Side-chain swaps in a minibinder against a bacterial DUF5615 domain-containing protein

A phenylalanine one residue from the end of the target chain sat in the middle of this site, on a strand flanked by hydrophobic side chains, with an arginine-bearing loop to one side. The target was a bacterial DUF5615 domain-containing protein, possibly just one domain of it, and the binder was a 79-residue minibinder. All the complexes here were modeled, so both structures and binding outcomes are predictions rather than measurements.

Target sequence: MKFLLDHDVPDDVVFTLDALGHSVTRLREALPIGSSDEAVLRYAGTQGLVLMTCNRDDFLEAAKTISHAGLIVLVRRRSRALERAALVGLLDNAGETGIRGNINFA

Starting binder: SAKNQEVLNKAFELIEGEAKALELGLPTNPFGLVTAFKQLIKLMEKDPELKKSYERKKAYVAGTMTGKVVDEMMKLAKQ

In the starting design, the binder's first helix laid Lys10, Glu13 and Leu14 against target Val75, with Leu14 also reaching target Phe105 and Ala106. Farther along, binder Lys20, Ala21 and Leu24 gathered around target Leu60. The following loop made backbone hydrogen bonds to target Ile103, and Phe31 on the binder's second helix rested on target Asn93. Every swap below was in the binder, and each candidate was built from and compared with the reference, meaning the best design up to that point.

Glu13→Phe/Thr28→Met appeared highly detrimental to predicted binding. Glu13 had packed against target Val75, while Thr28 in the loop had only grazed target Asn102 and Ile103. The candidate could not be placed reliably on the target, so there were no new contacts to show which swap did the damage.

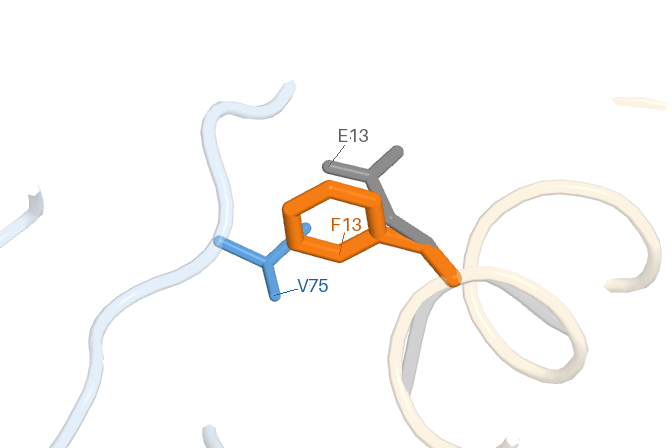
Glu13→Phe beside target Val75, overlaid on the earlier pose, with the old side chain gray, the new one orange and target residues blue. Each close-up shows one of several predicted models, with close polar atoms joined by dashes; a bond that most other predictions lack is treated as absent in the text.

Relative to the reference, Leu26→Trp made the modeled interaction much weaker. This loop leucine had nestled among target Leu60, Ala63 and Ile103, and with tryptophan no dependable binding mode emerged. Both side chains are hydrophobic, so the likely problem was an indole too large for the space.

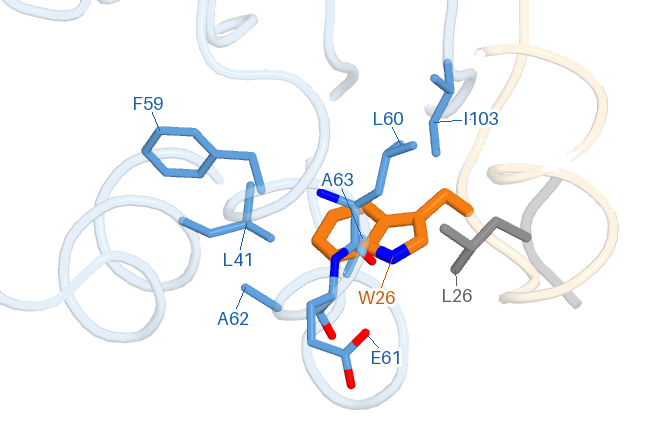
Leu26→Trp superimposed on the earlier pose, among target residues including Leu60, Ala63 and Ile103.

The Leu24→Gln/Phe31→His pair severely compromised predicted affinity. Leu24 had lain against target Leu60 and Lys64, and Phe31 against target Asn93. Making both more polar may have cost hydrophobic contact, but the new complex was too uncertain to check that.

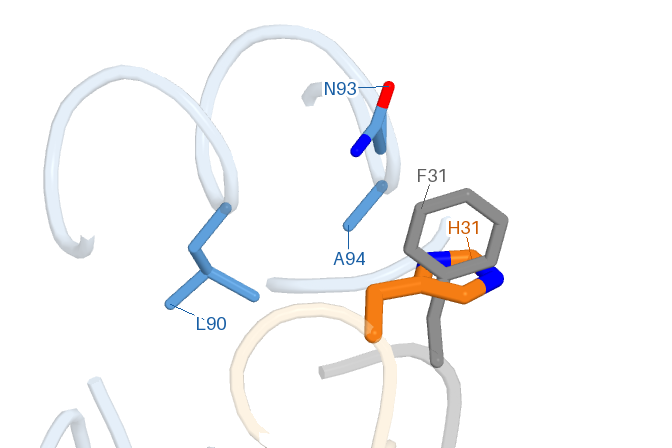
Phe31→His with target Leu90, Asn93 and Ala94.

Glu6→Arg appeared detrimental to binding in the model. The glutamate, early in the first helix, had just brushed target Arg78. The candidate had no trustworthy placement, though repulsion between the new arginine and the target's basic loop would be a reasonable explanation.

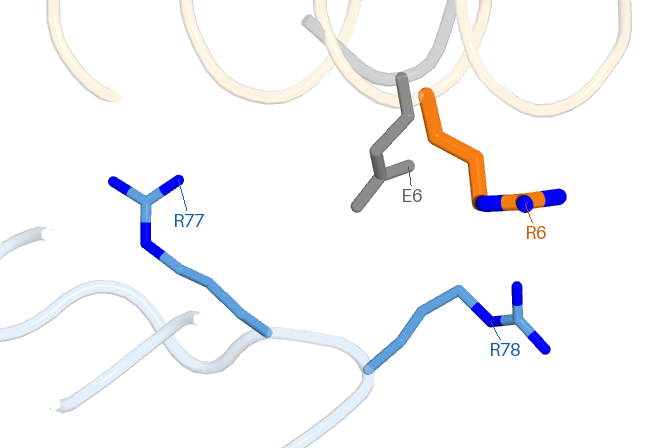
Glu6→Arg near target Arg77 and Arg78.

Compared with the reference, Lys3→Glu/Phe31→Val made the predicted interaction much stronger. Lys3 had made no steady contact, whereas Glu3 lightly touched target Arg78. Val31 kept the contact with target Asn93 and added Ala94. Elsewhere, binder Leu24 gained target Glu61 and binder Thr28 settled against target Ile103, although binder Pro27 lost its backbone hydrogen bond. A smaller residue may have seated the second helix better, and an acid should suit the basic loop, but neither swap was tested alone. Both were carried forward in the new reference.

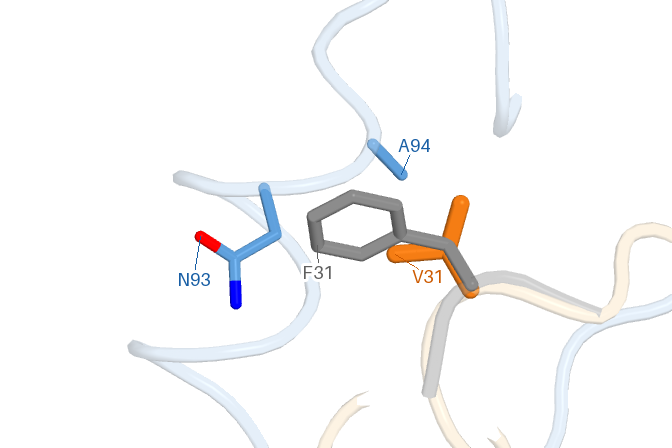
Phe31→Val with target Asn93 and Ala94.

The Leu24→Asp/Gly32→Leu/Thr35→Asp combination sharply reduced computed affinity. Leu24 had contacted target Leu60, Glu61 and Lys64. On the second helix, Gly32 had skimmed target Leu90 and Phe105, and Thr35 had hydrogen-bonded to target Asn93. No convincing complex was obtained, leaving an acid next to target Glu61 and extra bulk in place of the glycine as plausible suspects.

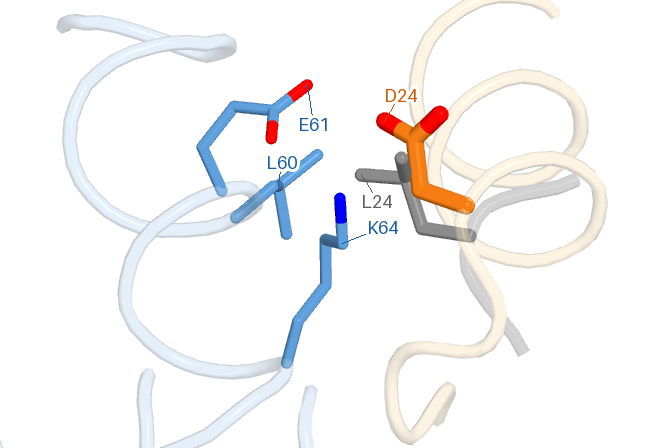
Leu24→Asp overlaid on the earlier pose, with target Leu60, Glu61 and Lys64.

Glu6→Asp/Leu14→Gln looked harmful to predicted binding. Asp6 preserved the hydrogen bond that Glu6 now made to the backbone of target Arg78, and also packed against that residue. Gln14 still met target Val75 and Phe105 but lost Ala106, and binder Ala21 came off Phe105. The polar amide on a hydrophobic patch seemed the likelier cause.

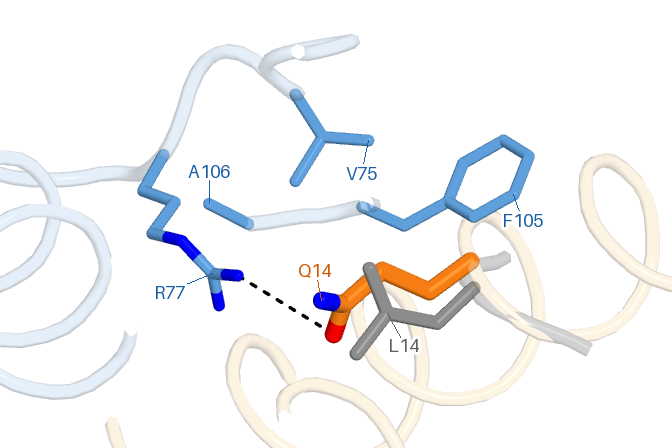
Leu14→Gln with target Val75, Arg77, Phe105 and Ala106.

Against the reference, Glu6→Arg/Leu14→Val/Glu18→Met made the modeled interaction far weaker. Arg6 gave up the backbone hydrogen bond and put a positive charge close to target Arg78. The shorter Val14 no longer reached target Ala106. Met18, on the first helix, packed against target Phe105, which Glu18 had hardly touched, but any benefit was apparently outweighed.

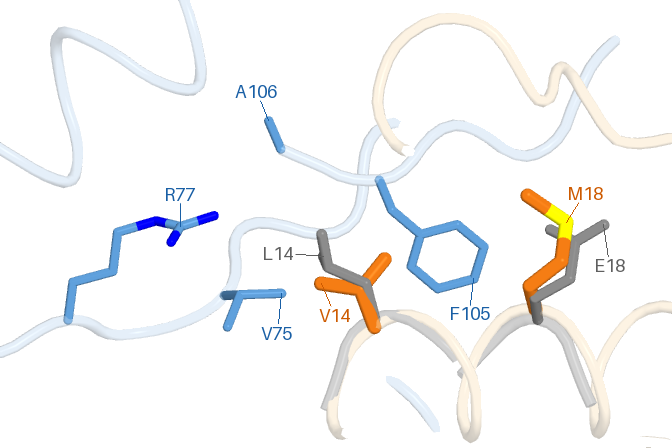
Leu14→Val and Glu18→Met with target Val75, Arg77, Phe105 and Ala106.

The Glu6→Gln/Glu16→Trp pair badly compromised expected affinity. Gln6 lay against target Arg78 without the hydrogen bond to its backbone. Trp16, on the first helix, made only glancing contact with target Arg56, as the glutamate had. Removing two acids near arginines probably weakened electrostatic attraction, though the contacts changed little for so large a drop.

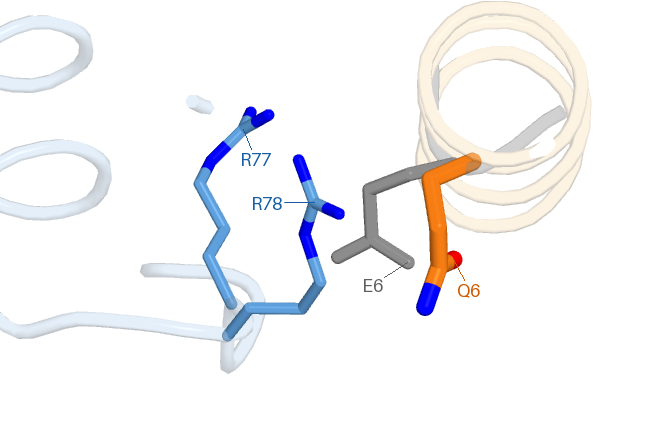
Glu6→Gln near target Arg77 and Arg78.

Leu14→Ile appeared strongly detrimental to modeled binding. Isoleucine retained target Val75 and Phe105 but missed Ala106, as glutamine and valine had. Binder Ala21 and Leu33 also lost their packing against target Phe105. Leucine and isoleucine are isomers, so this pointed to shape: branching next to the backbone probably shifted how the helix sat on the strands.

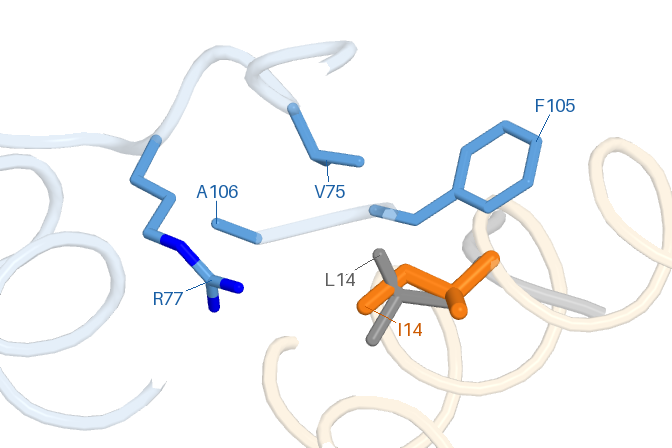
Leu14→Ile with target Val75, Arg77, Phe105 and Ala106.

Relative to the reference, Glu18→Tyr made the predicted interaction much stronger. Where glutamate had scarcely reached target Phe105, tyrosine packed against it, and the only contact lost was between binder Leu24 and target Glu61. An aromatic ring presumably covered the phenylalanine better, without the cost of stripping water from a carboxylate. Tyr18 joined Glu3 and Val31 in the reference.

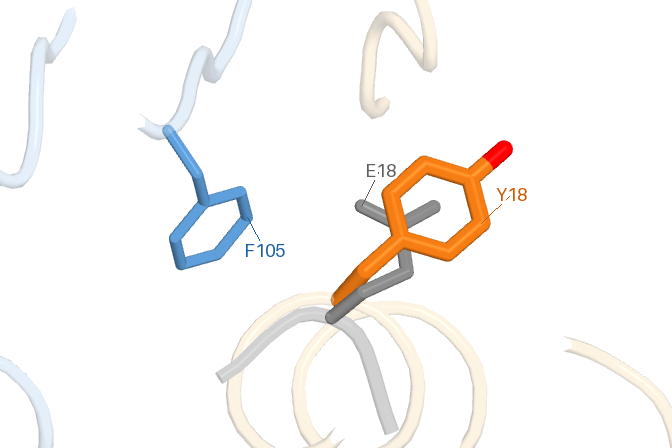
Glu18→Tyr beside target Phe105.

The Leu14→Glu/Tyr18→Gly/Val31→Gln combination greatly lowered predicted affinity. Leu14 and Tyr18 had both covered target Phe105, and Val31 had sat on target Asn93 and Ala94. The candidate's position on the target was unresolved, as might be expected after trading three packing residues for a charge, a gap and an amide.

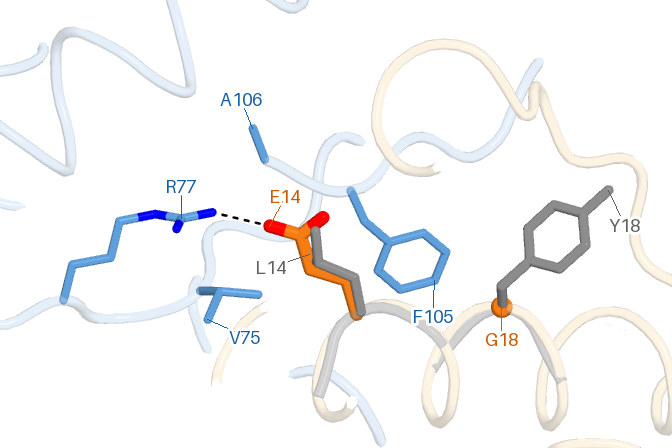
Leu14→Glu and Tyr18→Gly with target Val75, Arg77, Phe105 and Ala106.

Glu6→Asp/Tyr18→Phe/Val31→Leu appeared very damaging to computed binding. In the current reference, Glu6 had both a salt bridge to target Arg78 and a hydrogen bond to its backbone, and Asp6 kept only packing. Phe18 still contacted target Phe105, while Leu31 held target Ala94 but lost Asn93. Binder Asn29 also lost a hydrogen bond to target Asn104. Each swap was chemically conservative, and their shares of the loss could not be separated.

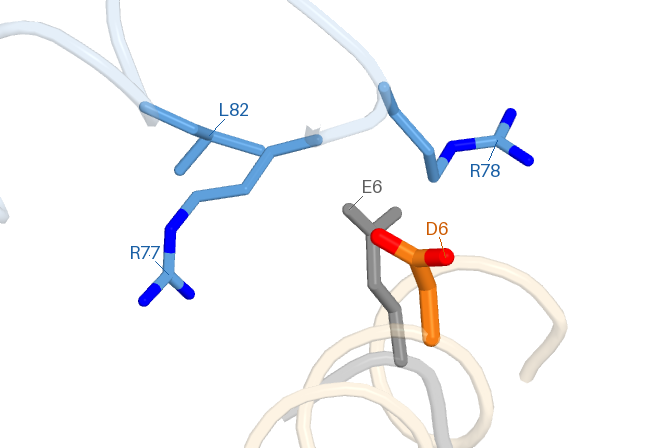
Glu6→Asp with target Arg77, Arg78 and Leu82.

Next to the reference, Ala21→Val/Val31→Met made the modeled interaction weaker. Val21 kept target Phe105 but exchanged Leu60 for Ile103, and Met31 lost target Ala94 and only brushed Asn93. Binder Tyr18 gained hydrogen bonds to target Asn104 and the Phe105 backbone, yet binder Glu6, Lys10 and Leu24 each lost a contact. That pattern suggested a shifted first helix, with local gains paid for elsewhere.

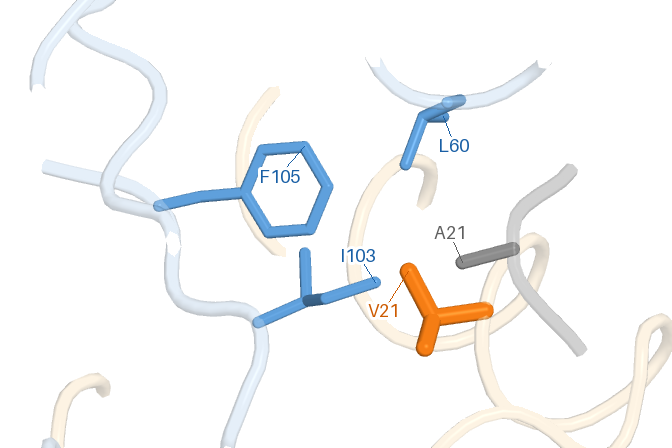
Ala21→Val among target Leu60, Ile103 and Phe105.

The Glu16→Trp/Leu33→Tyr/Thr35→Tyr combination heavily compromised predicted affinity. Glu16 had been at the fringe of target Arg56, while on the second helix Leu33 had packed against target Phe105 and Thr35 had hydrogen-bonded to target Asn93. Three large rings may have crowded the interface, but there was no reliable complex to confirm it.

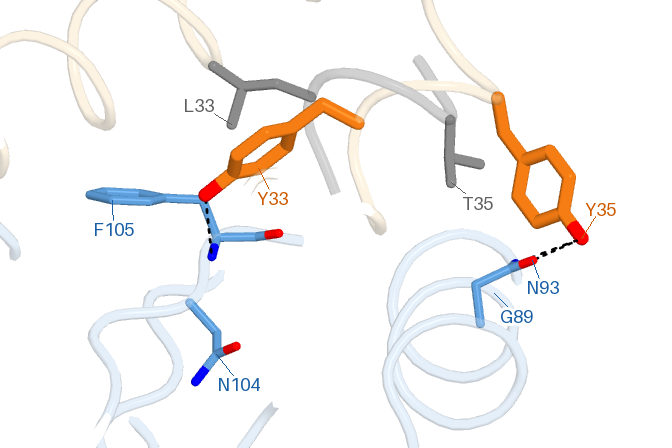
Leu33→Tyr and Thr35→Tyr with target Gly89, Asn93, Asn104 and Phe105.

Thr28→Tyr looked highly detrimental to binding in the model. The threonine had packed against target Ile103 and Phe105, whereas tyrosine merely grazed Ile103. Binder Ala21 lost target Leu60 and Phe105, and binder Asn29 lost its hydrogen bond to target Asn104. The loop probably had little room here, which would also fit the earlier candidate carrying Met28.

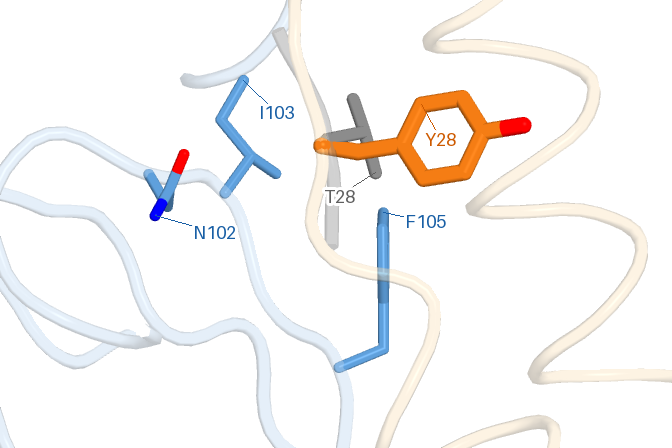
Thr28→Tyr with target Asn102, Ile103 and Phe105.

Relative to the reference, Glu6→Leu made the predicted interaction weaker. Leucine still leaned on target Arg78 but could form neither the salt bridge nor the hydrogen bond. Binder Glu3 picked up a salt bridge to that arginine, which may have cushioned the loss.

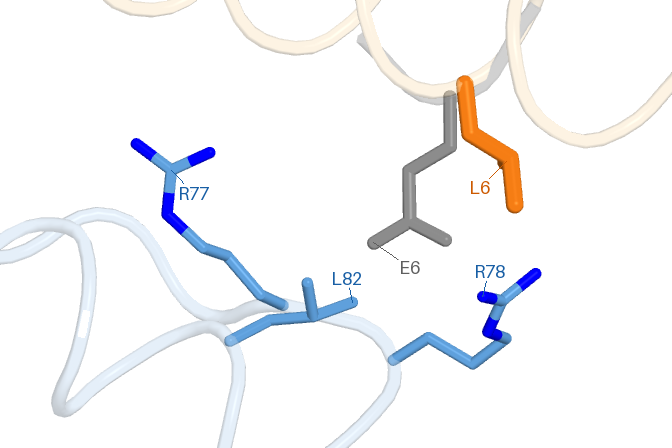
Glu6→Leu with target Arg77, Arg78 and Leu82.

The Lys10→Tyr/Leu24→Tyr/Thr35→Leu combination boosted predicted affinity. Tyr10 lost the lysine's hydrogen bond to the backbone of target Arg76, but kept Val75 and Arg77 and added Ala106. Tyr24 retained target Leu60 and Lys64 and hydrogen-bonded to Glu61. Leu35 traded a hydrogen bond to target Asn93 for packing against Gly89 and Asn93. Binder Glu16 also gained a salt bridge to target Arg56, although binder Lys20 came close to that same positive charge, and binder Ala21 and Leu26 lost target Leu60. Broader packing and one less cation by the basic loop could explain the gain, but no single swap could be credited. All three were kept.

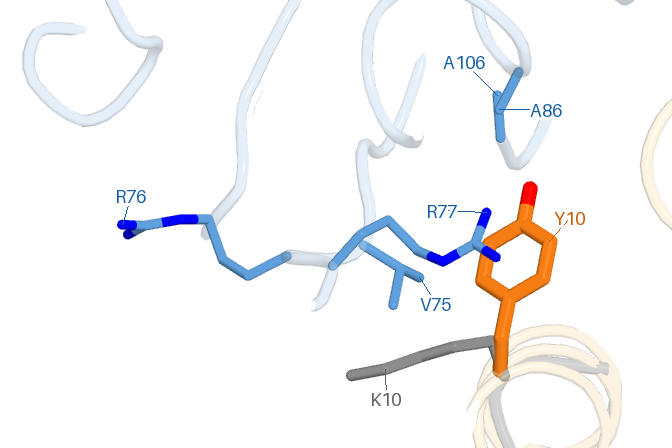
Lys10→Tyr with target Val75, Arg76, Arg77, Ala86 and Ala106.

That candidate was the best overall, with predicted binding far better than the start. It carried Lys3→Glu/Lys10→Tyr/Glu18→Tyr/Leu24→Tyr/Phe31→Val/Thr35→Leu, and its interface was modeled with confidence.

Final binder: SAENQEVLNYAFELIEGYAKALEYGLPTNPVGLVLAFKQLIKLMEKDPELKKSYERKKAYVAGTMTGKVVDEMMKLAKQ

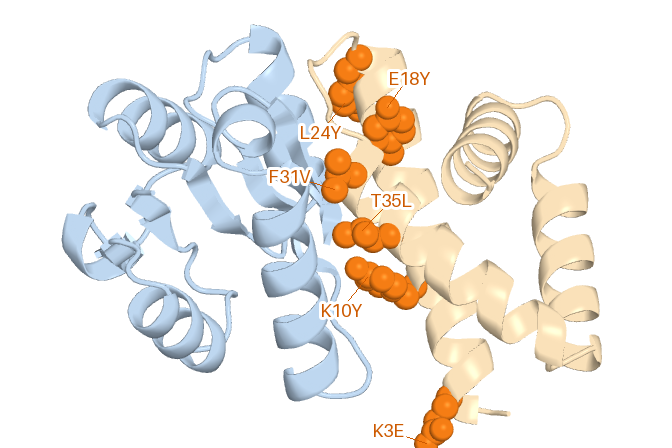
The whole final complex, with the target pale blue, the binder pale orange and side chains that differ from the start as orange spheres.

For this target, the predictions favored a closely fitted hydrophobic cover over Val75, Phe105 and Ala106. The clearest evidence was for leucine at binder position 14 and tyrosine at 18, with binder Ala21 and Leu33 completing the ring around the phenylalanine. In the binder's loop, they favored Leu26 and a compact Thr28, alongside backbone hydrogen bonds from Pro27 and Asn29 to target Ile103. Facing target Arg77 and Arg78, they favored glutamate at binder position 6. Binder Glu3, Glu16, Tyr10, Tyr24, Val31 and Leu35 were supported only by grouped swaps, which suggested acids near the target's arginines, tyrosines at the edges of the hydrophobic patch and aliphatic side chains against the helix bearing target Asn93.

The predictions disfavored large aromatics at binder positions 26 and 28, a positive or neutral replacement at 6, and polar or beta-branched residues at 14. Candidates with glutamine or aspartate at 24, or with Val31 replaced, also fared worse, always in company with other swaps. Added hydrophobic surface seemed to help only where its shape suited the site.